# A nanobody against a UPF0033 domain protein

The binder, a nanobody, covers a mostly helical surface of a UPF0033 domain-containing protein from Gammaproteobacteria. Two helical stretches supply hydrophobic and charged side chains, and neighbouring loops complete the site.

Target sequence: MKIDAIGLICPEPIMLLHKAIHESDSGQIIELIATDPAAKKDVEKFCEFLCHQLISFEKKDDQLIFRIKKK

Starting binder sequence: EVQLVESGGGLVQAGGSLRLSCAASGFTVSIAFLYWYRQAPGKEREWVAAISLSGYIRYADSVKGRFTISRDNSKNTVYLQMNSLKPEDTAVYYCNVYALTRGGRLDEYWGQGTQVTVSS

Predicted structure:
């Protein structure tokens, strides 16, 4: 599942991620693309609190690309 | 059972200062997005300040340099320190929260507001 959060600012990238997590099954991979600088640490804290796995993070130009595995 | 109670509003002279408080119960402010909004009579509610889930802080241009948002996790409270107040800052100020729960919900809450009046 891919989430486009380009141009969105807090809390919107995390709201979209939260919705995608609820729509997914355990073990599914969610890709989130965001441009808000706050998103990196917000996604990290979201995953820590809910025990999801942040598989990877990549910064490509101005885009922050996350891959999250649902617990 | 989430509650947000704003306080600290009042009447102040232009150039003065006030500190608004938003006491939270039913969730932990350190696991939430925290906002202050304001609404002047006859106007749309406008965003003032934010703290993101991880602590990233933003301000509206109209208050930047004059207002400071903060949180005290030990008191489960959000603050808005307002300095160099102007008559155009007169409004009802609202605490707004998006709280992340252990059950995986992200729920939105609003306080009832506190009046700030700045006289010239």
């Amino acid at each position: 599942m891919k989430i486009d959060a380009i141009g969105l600012i807090c809390p919107e990238p995390i709201m979209l991620l939260h919705k995608a997590i609820h729509e997914s099954d355990s073990g599914q991979i969610i890709e989130l693309i965001a441009t808000d600088p706050a998103a990196k640490k917000d996604v990290e804290k979201f995953c820590e609190f809910l025990c999801h796995q942040l598989i990877s993070f990549e910064k490509k130009d101005d885009q922050l690309i996350f891959r999250i595995k649902k617990k | 059972e989430v509650q947000l109670v704003e306080s600290g509003g009042g009447l102040v002279q232009a150039g003065g200062s006030l500190r608004l408080s938003c006491a939270a119960s039913g969730f932990t402010v350190s696991i939430a997005f925290l906002y202050w909004y304001r609404q002047a009579p006859g106007k749309e509610r406008e965003w003032v300040a934010a703290i993101s889930l991880s602590g990233y802080i933003r301000y509206a241009d109209s208050v930047k340099g004059r207002f400071t948002i903060s949180r005290d996790n030990s008191k489960n409270t959000v603050y808005l320190q307002m300095n160099s107040l102007k008559p155009e800052d007169t409004a009802v100020y609202y605490c707004n929260v998006y709280a992340l729960t252990r059950g995986g919900r992200l729920d939105e809450y609003w306080g009832q507001g506190t009046q700030v009046t700045v006289s010239s």

All structures and effects on binding here are computed, and none has been measured. Numbering runs sequentially along each chain and follows no antibody scheme. Each mutant is made from, and compared with, the best design so far, called the template.

## CDR3 and CDR1 on the hydrophobic surface

R102D replaces Arg102 in CDR3, which lies against target Phe49 and hydrogen-bonds to its backbone. Following this edit, the complex shows impaired predicted binding. The mutant cannot be placed reliably on the target, perhaps because aspartate lacks arginine's reach and hydrogen-bond donors.

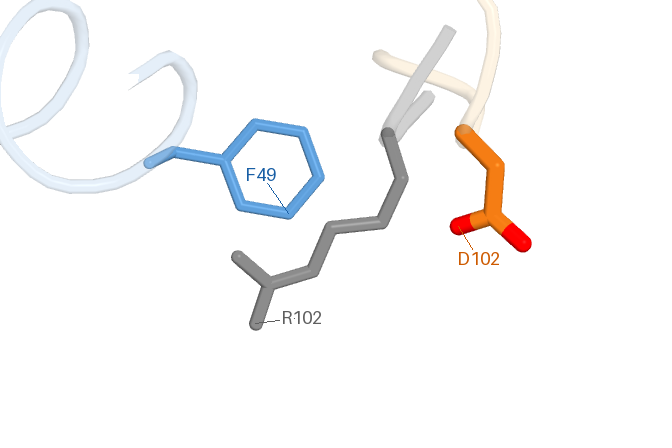
R102D beside target Phe49, with the old side chain in gray, the new one in orange and the target in blue. Dashes in these pictures mark polar contacts in a single prediction; only those that persist from model to model count as bonds in the text.

F33I changes Phe33 in CDR1, which touches target Cys10, Pro11, Ile14 and Asp42. The predicted verdict is an equivalent binder, and the template stays. Ile33 keeps only Pro11 and Ile14, while binder Leu53, Tyr56 and Tyr98 lose packing against target Asp42, Pro37 and Pro11, respectively. The aromatic ring appears dispensable.

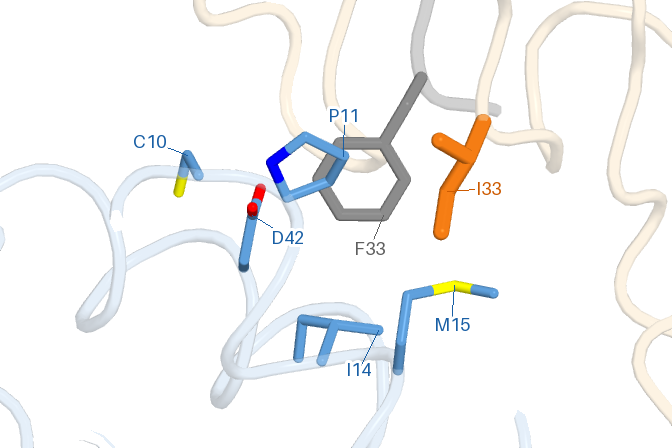
F33I among target Cys10, Pro11, Ile14, Met15 and Asp42.

L100F/L106R alters two CDR3 leucines. Leu100 rests on target Phe46 and Phe49, and Leu106 on target Met15 and His18, with a backbone hydrogen bond to the histidine. Upon these edits, the complex is predicted to form less readily. No dependable pose emerges. Extra bulk or a charge on this hydrophobic surface could be responsible, but the edits are not separated.

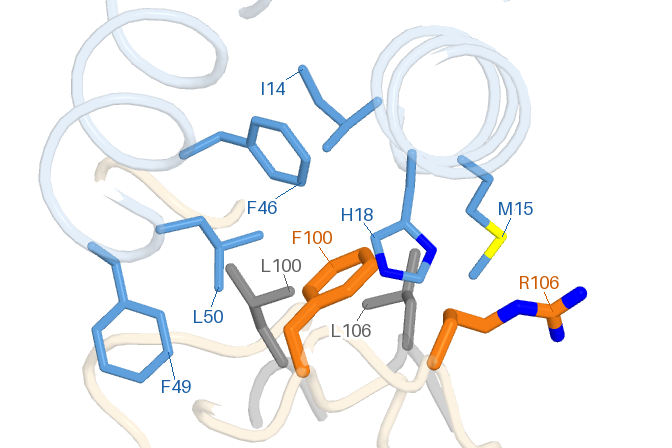
L100F/L106R with target Ile14, Met15, His18, Phe46, Phe49 and Leu50.

F33L puts leucine where binder Phe33 meets target Cys10, Pro11, Ile14 and Asp42. This mutant ends up binding worse in the prediction, and its placement is uncertain. Since isoleucine is tolerated and has the same size, side-chain shape probably matters here.

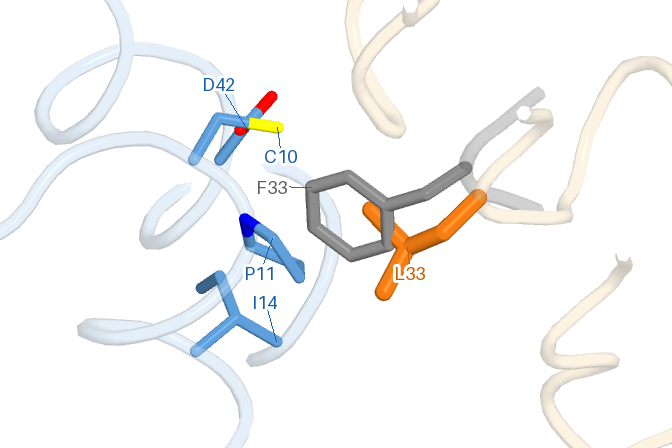
F33L near target Cys10, Pro11, Ile14 and Asp42.

T101Y enlarges Thr101 in CDR3, which only grazes target Phe49 and Leu50. Following the edit, modelled binding improves, and the mutant becomes the template. Tyr101 is just as peripheral, and binder Phe33 loses its contact with target Asp42, so the contacts do not explain the gain.

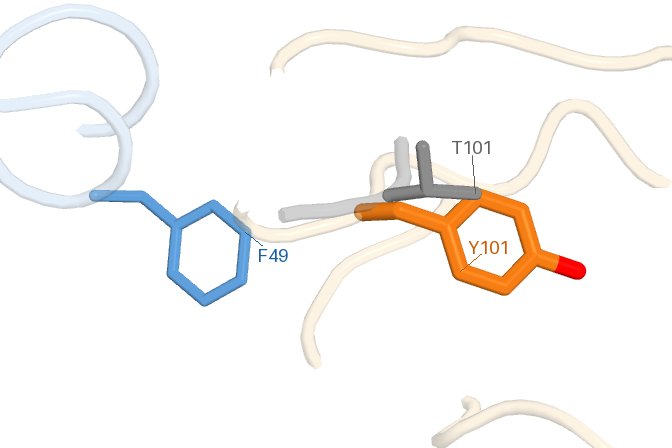
T101Y beside target Phe49.

## Around the target's loops

Y56V shortens Tyr56 in CDR2, which covers target Pro37 and Ala38. The computed verdict is an impaired binder. Val56 reaches only Ala38, and binder Ser30 loses its backbone hydrogen bond to target Lys45. Aromatic rings stack well against proline, which valine probably cannot make up for.

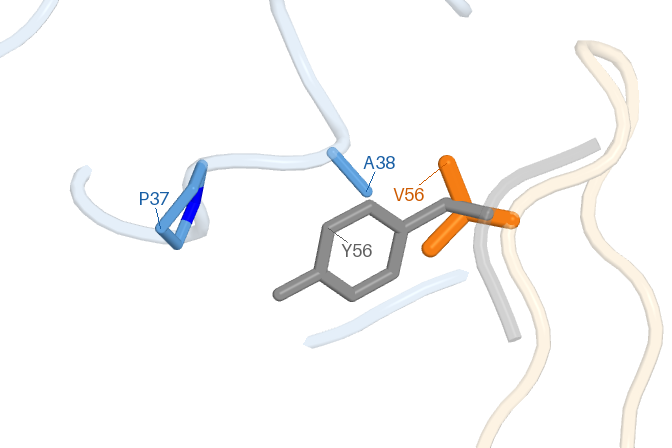
Y56V against target Pro37 and Ala38.

F33I/Y35L/R105S spans CDR1 and CDR3. Phe33 touches target Cys10, Pro11 and Ile14; Tyr35 lies on Pro11 and hydrogen-bonds to the Cys10 backbone; Arg105 skims target His18. Upon these edits, the complex is predicted to form far more readily, and all three enter the template.

Ile33 holds target Pro11 and Ile14, Leu35 loses the hydrogen bond and only brushes Pro11, and Ser105 stays marginal. Binder Arg58 gains packing on target Ile9, and binder Leu106 recovers the backbone bond to target His18 seen at the start. Smaller side chains may let the binder settle better. F33I alone was neutral earlier, so the other edits or the combination probably account for the gain.

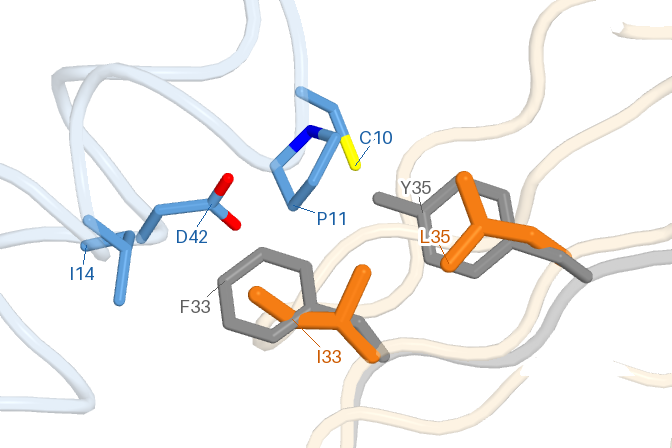
F33I/Y35L with target Cys10, Pro11, Ile14 and Asp42.

R58W/L106F changes Arg58 in CDR2, which touches target Ile9 and forms a salt bridge with target Asp36, and Leu106, now against target Ile14, Met15 and His18. As for this pair, the binder is expected to bind far worse. Trp58 spreads over target Ile9, Cys10, Asp36 and Pro37 but has no salt bridge. Phe106 keeps the packing but drops the backbone hydrogen bond. Either lost polar interaction may outweigh the added surface.

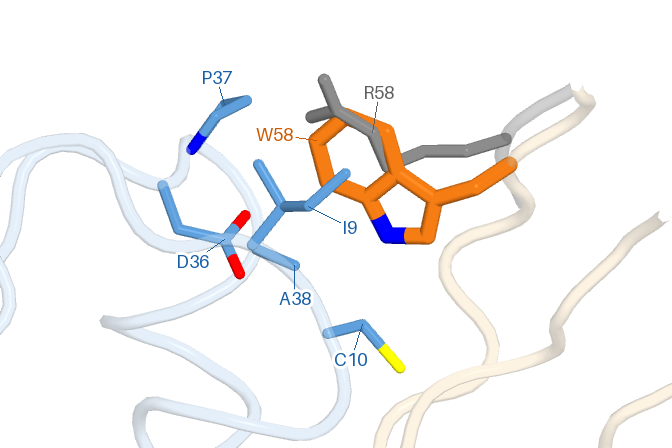
R58W among target Ile9, Cys10, Asp36, Pro37 and Ala38.

## CDR1 beside target Lys45 and Phe49

I31N/G103S edits Ile31 in CDR1, which leans on target Phe49, and Gly103 in CDR3, which has no lasting target contact. Following these edits, predicted binding improves, and both pass into the template. Asn31 still meets Phe49, and Ser103 finds no steady partner. Binder Leu53 gains a backbone hydrogen bond to target Lys45, while binder Leu100 loses packing on target Leu50. The new bond may help, though neither edit can be credited alone.

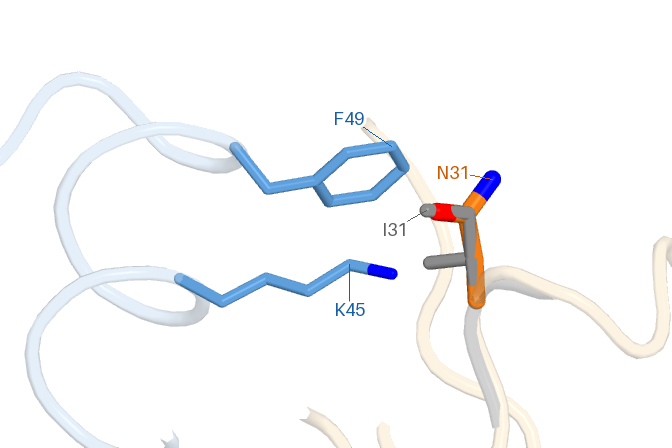
I31N beside target Lys45 and Phe49.

S30R replaces Ser30 in CDR1, whose backbone hydrogen-bonds to target Lys45. The modelled verdict is an equivalent binder, so the edit is not kept. Arg30 makes the same bond, which presumably depends little on the side chain.

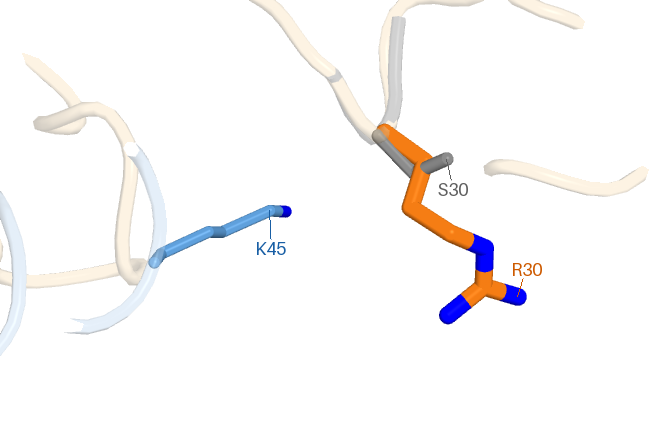
S30R next to target Lys45.

N31Y/L106T changes Asn31, on target Phe49, and Leu106, on target Ile14, Met15 and His18. Upon these edits, the complex is computed to form far less readily. Tyr31 touches target Lys45 as well as Phe49, and the binder's framework Arg71 comes close to the like-charged Lys45. Thr106 loses Ile14 and trades the backbone bond to His18 for a side-chain one. Lost hydrophobic packing and charge repulsion are both plausible causes.

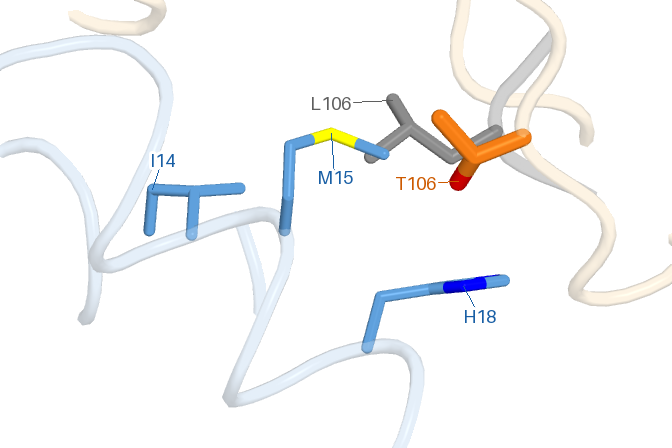
L106T with target Ile14, Met15 and His18.

## Along the helices bearing target Asp42 and His18

A50F/L53R alters CDR2, where Ala50 scarcely reaches target Cys10. Leu53 nestles against target Asp42, Lys45 and Phe46, with backbone hydrogen bonds to the first two. This mutant ends up with far worse predicted binding and no trustworthy pose. Phe50 may crowd the interface, or Arg53 may be repelled by Lys45.

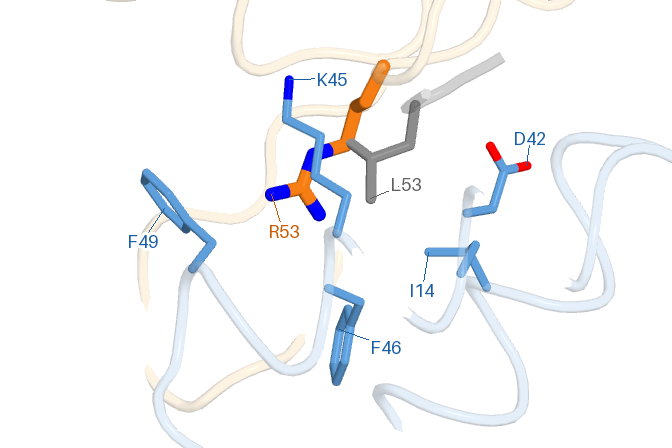
L53R laid onto the template's pose, with target Ile14, Asp42, Lys45, Phe46 and Phe49.

I33T/S52R/L53F changes the same Leu53, along with Ile33, on target Pro11 and Ile14, and Ser52, which touches target Cys10 and hydrogen-bonds to target Asp42. Following these edits, computed binding is greatly impaired. The new contacts cannot be assigned with confidence. Large side chains may not fit around Asp42, and threonine offers less hydrophobic surface, but no single cause is isolated.

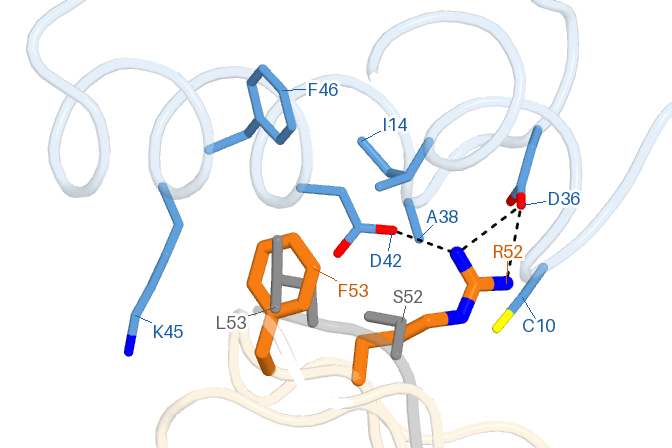
S52R/L53F with target residues including Cys10, Asp42, Lys45 and Phe46.

S30N puts asparagine in place of Ser30, the backbone partner of target Lys45. The prediction is an equivalent binder, and the template keeps serine. The bond persists as it does with arginine, again suggesting that the side chain matters little.

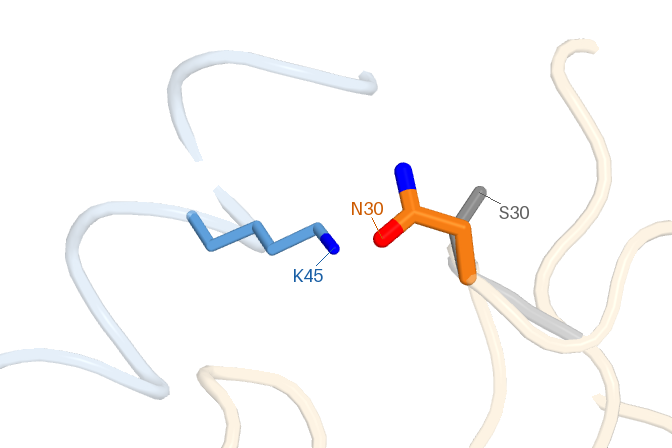
S30N next to target Lys45.

L106Y replaces the CDR3 leucine that spans target Ile14, Met15 and His18. Upon this edit, the complex is expected to form far less readily. Tyr106 touches only His18 and loses the backbone hydrogen bond to it. The larger, polar-tipped ring probably cannot sit where leucine does.

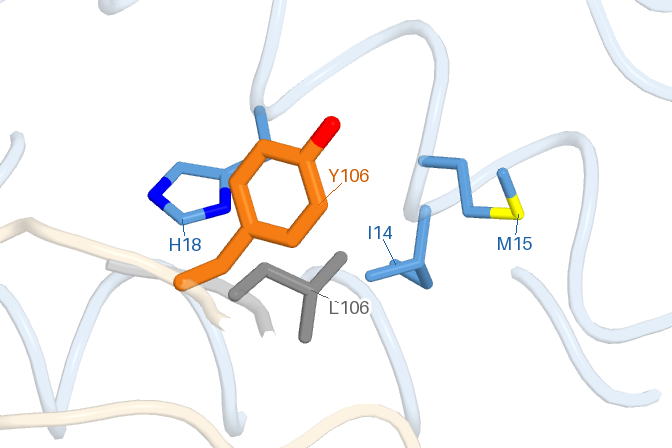
L106Y with target Ile14, Met15 and His18.

L53M exchanges the CDR2 leucine lying against target Asp42, Lys45 and Phe46. As for this edit, the binder is predicted to bind far worse. Met53 still touches Lys45 and Phe46 and keeps its backbone bond to Asp42, but loses packing on Asp42 and the bond to Lys45. Binder Leu100 regains target Leu50. Leucine's branched shape may seat this loop better than flexible methionine does.

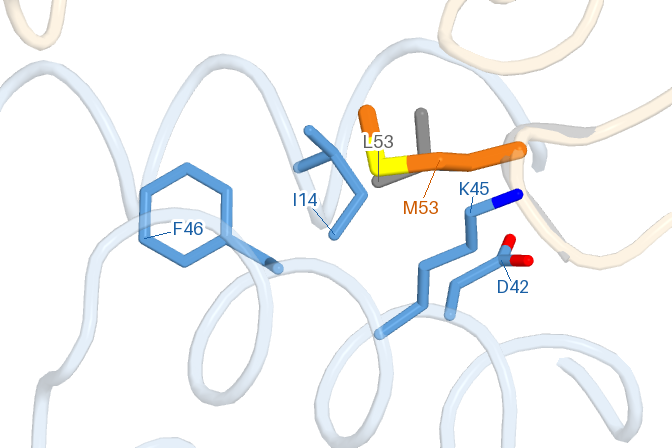
L53M among target Ile14, Asp42, Lys45 and Phe46.

## The whole interface

The best design carries I31N/F33I/Y35L/T101Y/G103S/R105S. It is predicted to bind far better than the starting binder, and its interface is modelled with confidence.

Final binder sequence: EVQLVESGGGLVQAGGSLRLSCAASGFTVSNAILLWYRQAPGKEREWVAAISLSGYIRYADSVKGRFTISRDNSKNTVYLQMNSLKPEDTAVYYCNVYALYRSGSLDEYWGQGTQVTVSS

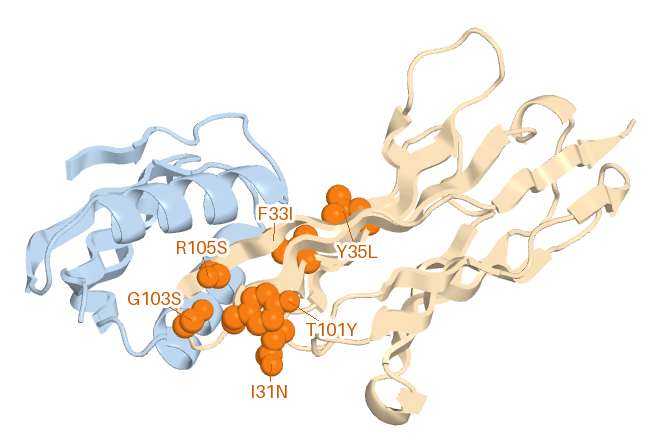
The final complex, with the target in pale blue, the binder in pale orange and side chains that differ from the start as orange spheres.

The predictions favor leucine at binder position 53, against target Asp42, Lys45 and Phe46, and at position 106, against target Ile14, Met15 and His18. Every mutant replacing either fares worse, including those with a single edit. They also favor binder Tyr56 over target Pro37 and binder Arg102 at target Phe49.

Evidence from combined edits supports keeping binder Ser52 as a small partner for target Asp42, binder Arg58 opposite target Asp36, and binder Leu100 on the target's phenylalanines. Binder Ser54 and Tyr98 also sit in the interface but are untested.

Elsewhere on the binder, the predictions favor Ile33 together with Leu35 and Ser105, Asn31 together with Ser103, and Tyr101, while position 30 tolerates both replacements tried. They argue against leucine at 33, aspartate at 102, bulky additions around target Asp42, and larger rings at 106.